# Residue replacements in a minibinder against a nicotinamide-nucleotide amidohydrolase family protein

The target was a nicotinamide-nucleotide amidohydrolase family protein from Eubacteriales.

Target sequence: MINVDIVKKLIDKKIRITTMESCTGGFLISSITDVEGASNITDGGFVTYSNKQKIAMGVSEETIKTYGVYSSETAAKMAEVCKIKMGSNIGIGVTGTLSNVDINNKDSVQGEVYFSIKYDEKPIVSKKINVPIDTRHEQKKFIVNSILKELDKLL

Starting binder sequence: SDAEEELVLELFGIDFDKADDEFDTYILTDGDRSYTVYPIVFGDNIYVISRDNNDPDSDPFDKDDYKFDTLDAQDDPTLDQLFAIAFN

Computed backbone of the complex, before any changes:
């Protein structure tokens, strides 16, 4: 399982990680803490489910106004803020919209999610993903898996 | 969005039906410089198409405002390869 492999690498390399999540609602940090020994590499994460809470946590209001809350710029700021607040080596920010089926019109709206990984002083890696039509639970798992795949490339 | 990815395929004449469904859109940032990068698997090649996000004269509808590179498809491109292509 990819989360087991990642947490093992983090423990072995003594790399600490934290997260700031929006649309994933805590699924990312939950996937990390599912692994025995995760307390060695994380103190936890943040769920900032509203613009107000993102701003209260230190995500620049100007960034959100200029680029929107569903943007690589906002995801990058979320990654930087959580990393700084926890004193971690890695911060991960994730923001976006989940896919919806419009029951009234039977139209589907595909979600778009941005995530960013800040690792020490390295350049930020951001990715936009399109979220498949599925239950919200499965969409969150898809997003988390995408994030963990990109994280693995940096370890 | 799907629309942005479809636009890039159309600009470069890449067949929508034959392109791999793994359309990744990366935004790679180093300091105040940022590039949008589309690594597109097509047959035995990876096409790496990129555009400078900080160029105010860049037109997303103009093919000439993108850089086009090719990698031999053996594995997924590494992040180091994508950074080198975008920032070179």
């Amino acid at each position: 399982m990819i989360n087991v492999d990642i947490v093992k690498k983090l423990i072995d390399k003594k790399i600490r990680i934290t997260t700031m999540e929006s649309c994933t609602g805590g699924f990312l940090i939950s996937s990390i803490t599912d692994v025995e020994g995760a307390s060695n590499i994380t103190d936890g994460g943040f769920v900032t489910y509203s613009n107000k809470q993102k701003i209260a946590m230190g995500v620049s209001e100007e960034t959100i106004k200029t680029y929107g809350v569903y943007s690589s710029e906002t995801a990058a700021k979320m990654a930087e803020v959580c990393k700084i607040k926890m004193g971690s080596n890695i911060g991960i920010g994730v923001t976006g919209t989940l896919s919806n089926v419009d029951i009234n019109n039977k139209d589907s709206v595909q979600g778009e999610v941005y995530f960013s990984i800040k690792y020490d002083e390295k350049p930020i890696v951001s990715k936009k993903i399109n979220v498949p039509i599925d239950t919200r639970h499965e969409q969150k798992k898809f997003i988390v898996n995408s994030i963990l795949k990109e994280l693995d490339k940096l370890l | 969005s799907d629309a942005e990815e479809e636009l890039v395929l159309e600009l470069f004449g890449i067949d929508f039906d034959k392109a791999d469904d793994e359309f990744d859109t990366y935004i790679l940032t180093d300091g105040d410089r940022s590039y949008t990068v589309y690594p597109i698997v097509f047959g035995d090649n990876i096409y790496v198409i990129s555009r400078d996000n900080n160029d105010p004269d860049s037109d997303p509808f103009d093919k000439d405002d993108y850089k086009f590179d090719t990698l031999d498809a053996q594995d997924d491109p590494t992040l180091d390869q994508l950074f080198a292509i975008a920032f070179n």

All structures and outcomes described here were predicted by a model, and none was measured experimentally.

## 1. F83→V

F83, in the binder's second helix, rested against target P123 and V125. With valine there, computed binding went up, and the variant became the baseline.

V83 reached only P123, which binder F87 now also touched. Binder D2 lost its hydrogen bond to target N130, E5 and T25 lost their bonds to target K128, and binder D24 came near the like-charged target E150. These scattered changes suggested that the binder had settled differently, but did not explain the gain.

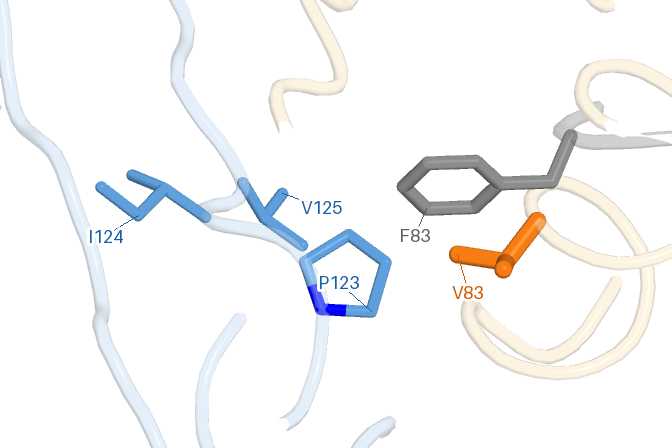
F83→V beside target P123, I124 and V125, with the old side chain gray, the new one orange and target residues blue. Each close-up shows one of several predicted models, with close polar atoms joined by dashes; the text counts only contacts that most of the models share.

## 2. D24→L

D24, on the binder's first strand, formed a salt bridge with target K127, close to target E150. The leucine variant was a far poorer predicted binder and was dropped.

The model could no longer place the binder reliably. Leucine removed any repulsion from E150, but losing the salt bridge and putting a hydrocarbon among charged groups probably cost much more.

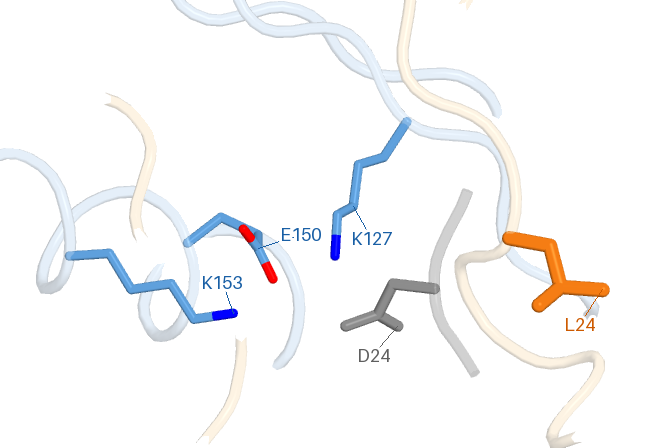
D24→L with target K127, E150 and K153.

## 3. F87→Y

F87, in the binder's second helix, lay against target P123. Tyrosine was inferior by the score, so phenylalanine stayed.

Y87 still touched P123, leaving no obvious cause in the contacts. Its added hydroxyl may have been unwelcome in a nonpolar spot.

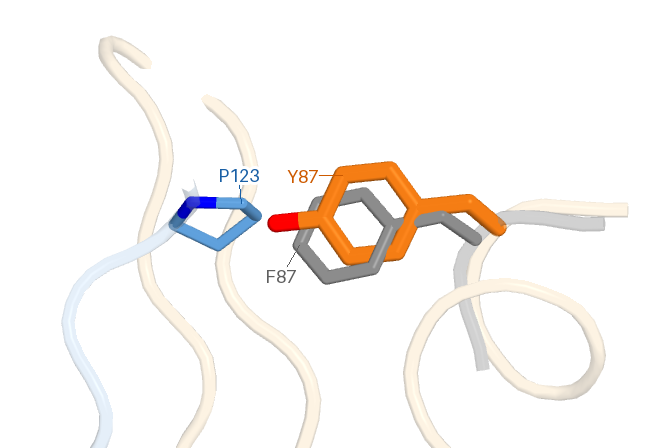
F87→Y next to target P123.

## 4. P39→A

P39 sat in the binder's second strand and had no consistent contact with the target. Alanine was predicted to bind more tightly and joined V83 in the baseline.

A39 made no lasting contact either, so the benefit was presumably indirect. Proline lacks a backbone NH and restricts the chain's shape, and alanine may have allowed a more regular strand.

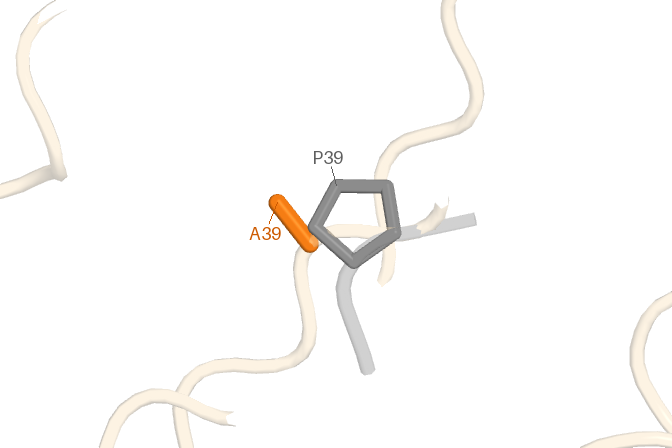
P39→A, with no target residue near enough to be drawn.

## 5. T29→F

T29, on the binder's first strand, was hydrogen-bonded to target I124, backbone to backbone. Computed binding went down with phenylalanine, and the baseline stood.

F29 kept that bond and spread across target S72, E73, A76, I124 and S126, so touching more of the target was not enough. A small polar side chain may have suited this partly polar surface better than a hydrophobic ring.

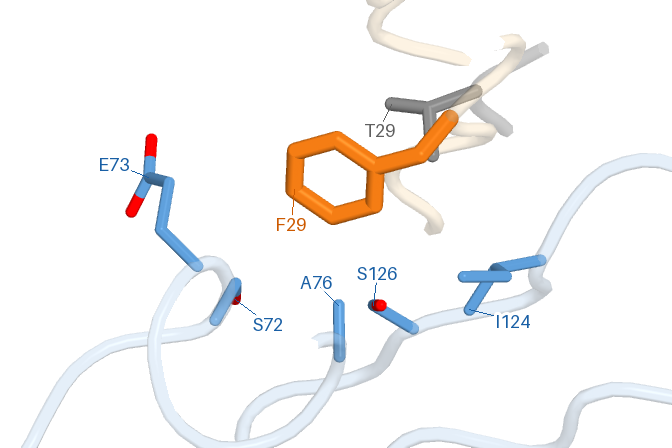
T29→F among target S72, E73, A76, I124 and S126.

## 6. L79→Q

L79, in the binder's second helix, nestled against target V125, K153 and L154 and made a backbone hydrogen bond with K153. Glutamine left predicted binding essentially unchanged and was not adopted.

Q79 touched the same residues but traded the backbone bond for a hydrogen bond to target E150, while binder Y26 gained contact with target K127. The polar gain may have offset the loss of leucine's hydrophobic character.

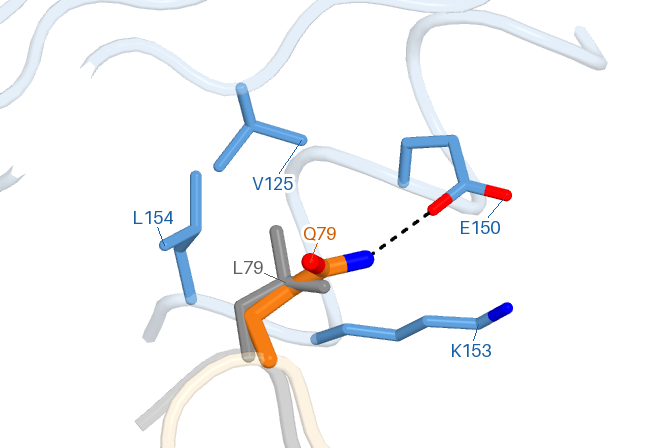
L79→Q with target V125, E150, K153 and L154.

## 7. L28→Y

L28, on the binder's first strand, leaned on target V125. Tyrosine was expected to hurt badly, and leucine was retained.

Y28 still met V125, but binder L79 no longer did. The larger ring probably crowded the place where the binder's strand and helix converged on that valine.

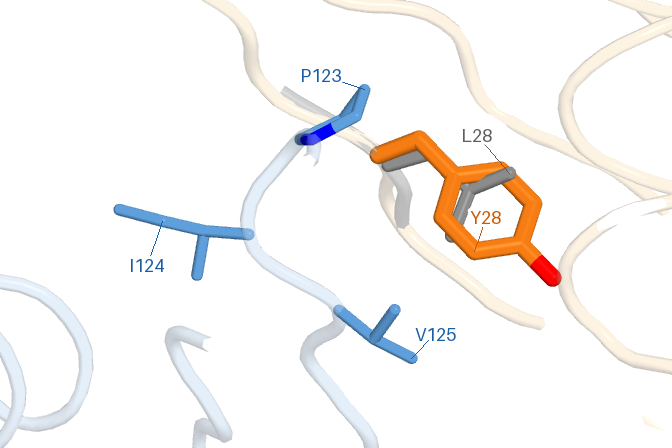
L28→Y alongside target P123, I124 and V125.

## 8. I27→P

I27, in the same binder strand, paired its backbone with that of target S126. The proline variant was predicted to bind much more weakly and was discarded.

No dependable bound arrangement emerged. Proline cannot donate a backbone hydrogen bond and tends to distort strands, so it likely broke the pairing between the two proteins.

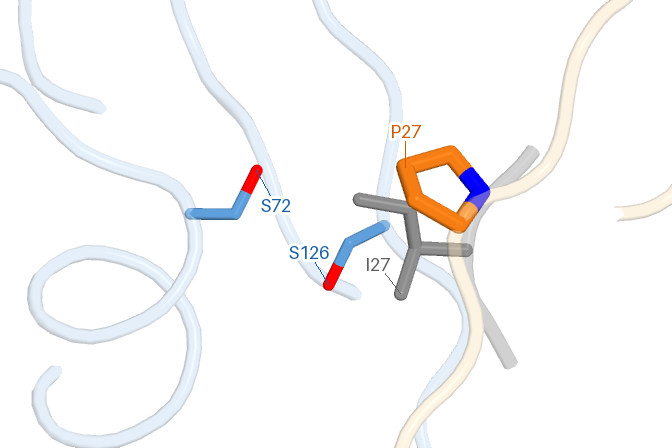
I27→P laid onto the earlier design's pose, near target S72 and S126.

## 9. V83→F

Binder V83 touched only target P123, and this replacement restored the original residue in a design that now carried A39. The result was superior by the score and became the baseline.

F83 now covered target K122, P123, V125 and L154, a wider patch than it had reached at the start. Since valine had been favored in step 1, the preference seemed to depend on context. A39 was the only other sequence difference, and it may have let the helix present the ring more effectively.

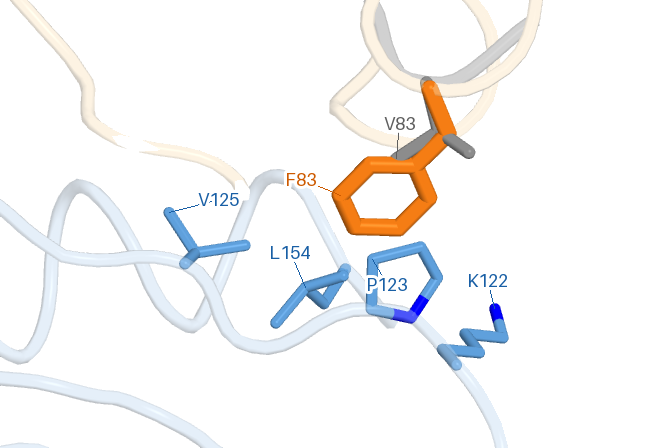
V83→F against target K122, P123, V125 and L154.

## 10. L79→M

Binder L79 still lay against target V125, K153 and L154, with its backbone bonded to K153. Methionine was about as good a predicted binder, and the baseline kept leucine.

M79 preserved all of these interactions. A flexible hydrophobic side chain of similar size apparently filled the space equally well.

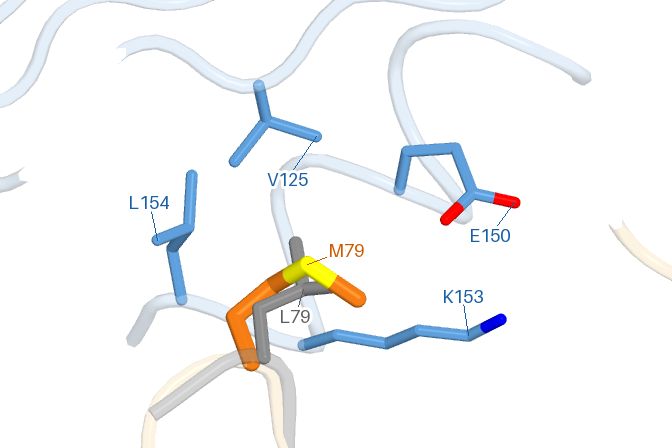
L79→M with target V125, E150, K153 and L154.

## 11. P77→Y

P77, in the loop before the binder's second helix, only grazed target K153. Tyrosine was expected to help and was carried forward.

Y77 both lay against K153 and hydrogen-bonded to it, which likely accounted for the gain. Tyrosine is a natural partner for lysine, since its ring can cover the hydrocarbon stem and its hydroxyl can accept a bond from the charged tip.

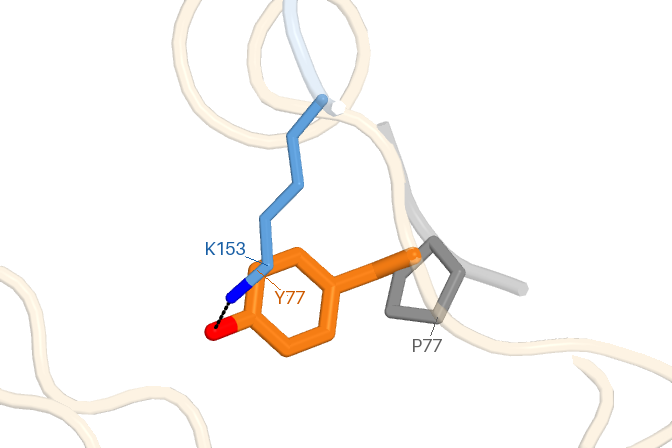
P77→Y next to target K153.

## 12. L79→M

Methionine was tried again, now with Y77 nearby. Binder L79 had retained its contacts with target V125, K153 and L154, including the backbone bond. Computed binding again held about level, and leucine remained.

M79 reproduced the same contacts, suggesting that the tyrosine had not altered this position's tolerance.

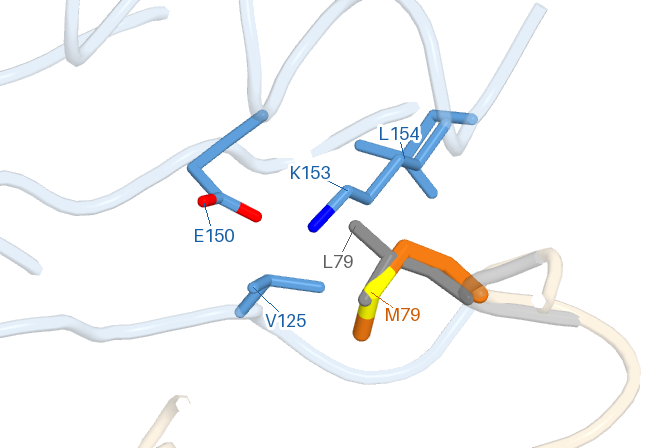
L79→M in the Y77 design, with target V125, E150, K153 and L154.

## 13. F87→H

Binder F87 continued to rest on target P123. With histidine, computed binding fell sharply, and the replacement was rejected.

H87 had no stable contact with the target, and binder F83 lost touch with target K122, V125 and L154. F87 therefore seemed to help seat its neighbor one helical turn away. Both tyrosine and histidine had added polarity here, pointing to a preference for a nonpolar ring.

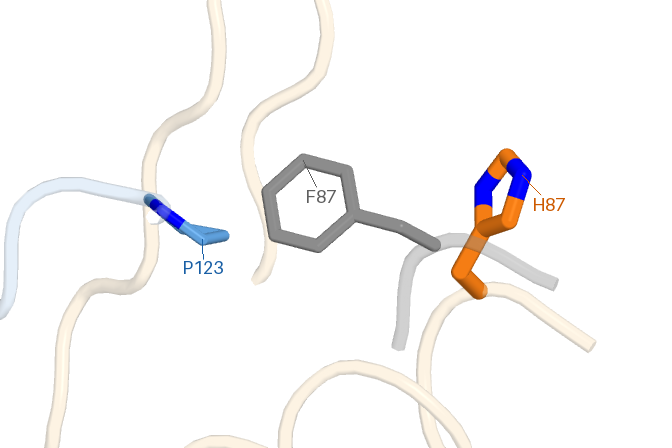
F87→H near target P123.

## 14. T29→I

Binder T29 still shared a backbone hydrogen bond with target I124. Isoleucine gave a poorer predicted binder and was set aside.

I29 kept the bond, so the contacts offered no explanation. Like phenylalanine in step 5, it added hydrophobic bulk and removed a hydroxyl, and either change could have been responsible.

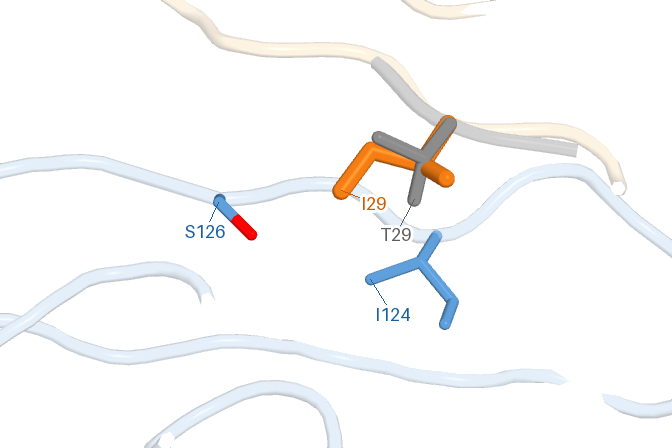
T29→I beside target I124 and S126.

## 15. D24→Q

Binder D24 by now formed salt bridges with both target K127 and K153, while remaining near target E150. Glutamine was far inferior by the score, so aspartate stayed.

Q24 touched K127 and hydrogen-bonded to it, but both salt bridges were gone. Because hydrophobic leucine and polar glutamine had each fared so poorly, the negative charge was probably what mattered.

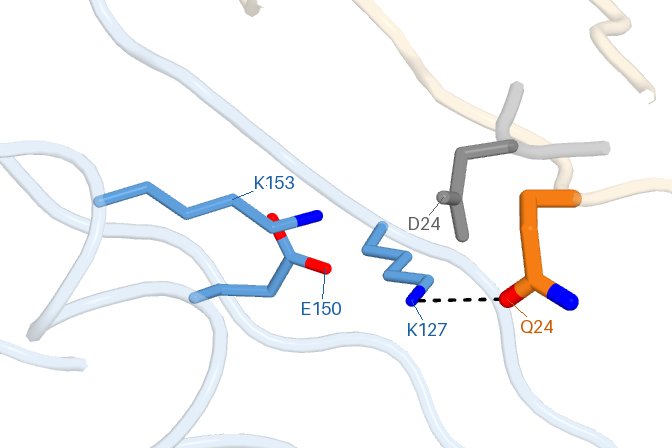
D24→Q with target K127, E150 and K153.

## The resulting design and what the target wants

The best design came from step 11 and differed from the start by P39→A + P77→Y, position 83 having returned to phenylalanine. It was a far better predicted binder than the starting design, with a confidently modelled interface.

Final binder sequence: SDAEEELVLELFGIDFDKADDEFDTYILTDGDRSYTVYAIVFGDNIYVISRDNNDPDSDPFDKDDYKFDTLDAQDDYTLDQLFAIAFN

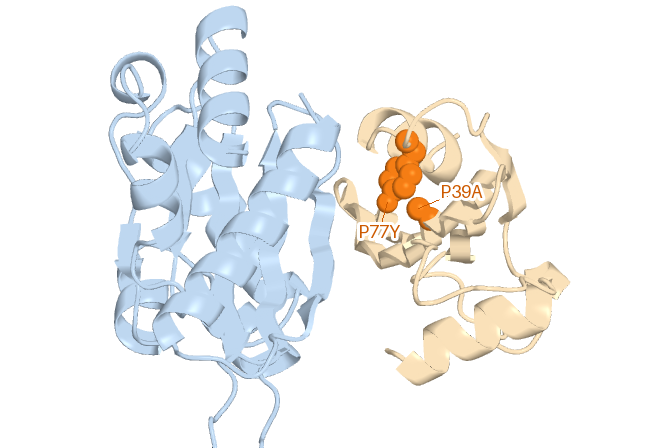
The whole final complex, with the target pale blue, the binder pale orange and the side chains that differ from the start as orange spheres.

The predictions favored a binder strand paired with the target's strand, through backbone bonds from binder I27 and T29 to target S126 and I124. Proline was best avoided at binder position 27, and threonine was preferred to larger hydrophobic residues at 29. Away from the interface, alanine was favored over proline at 39.

The nonpolar patch of target P123, V125 and L154 was covered by binder L28, L79, F83 and F87. Position 28 favored leucine over the bulkier tyrosine, and 87 favored phenylalanine over more polar rings. Position 83 preferred phenylalanine once A39 was present, whereas 79 accepted leucine, methionine or glutamine about equally.

Around that patch, the predictions favored partners for the target's lysines: a negative charge at binder position 24 for K127 and K153, and tyrosine at 77 for K153. Binder Y26 also hydrogen-bonded to target E150 and K153, D80 formed a salt bridge with target K122, and D30 touched target P123, though these three positions were never varied. The largest predicted losses came from neutralizing binder D24 or from replacements that appeared to disturb the strand pairing or the hydrophobic cluster.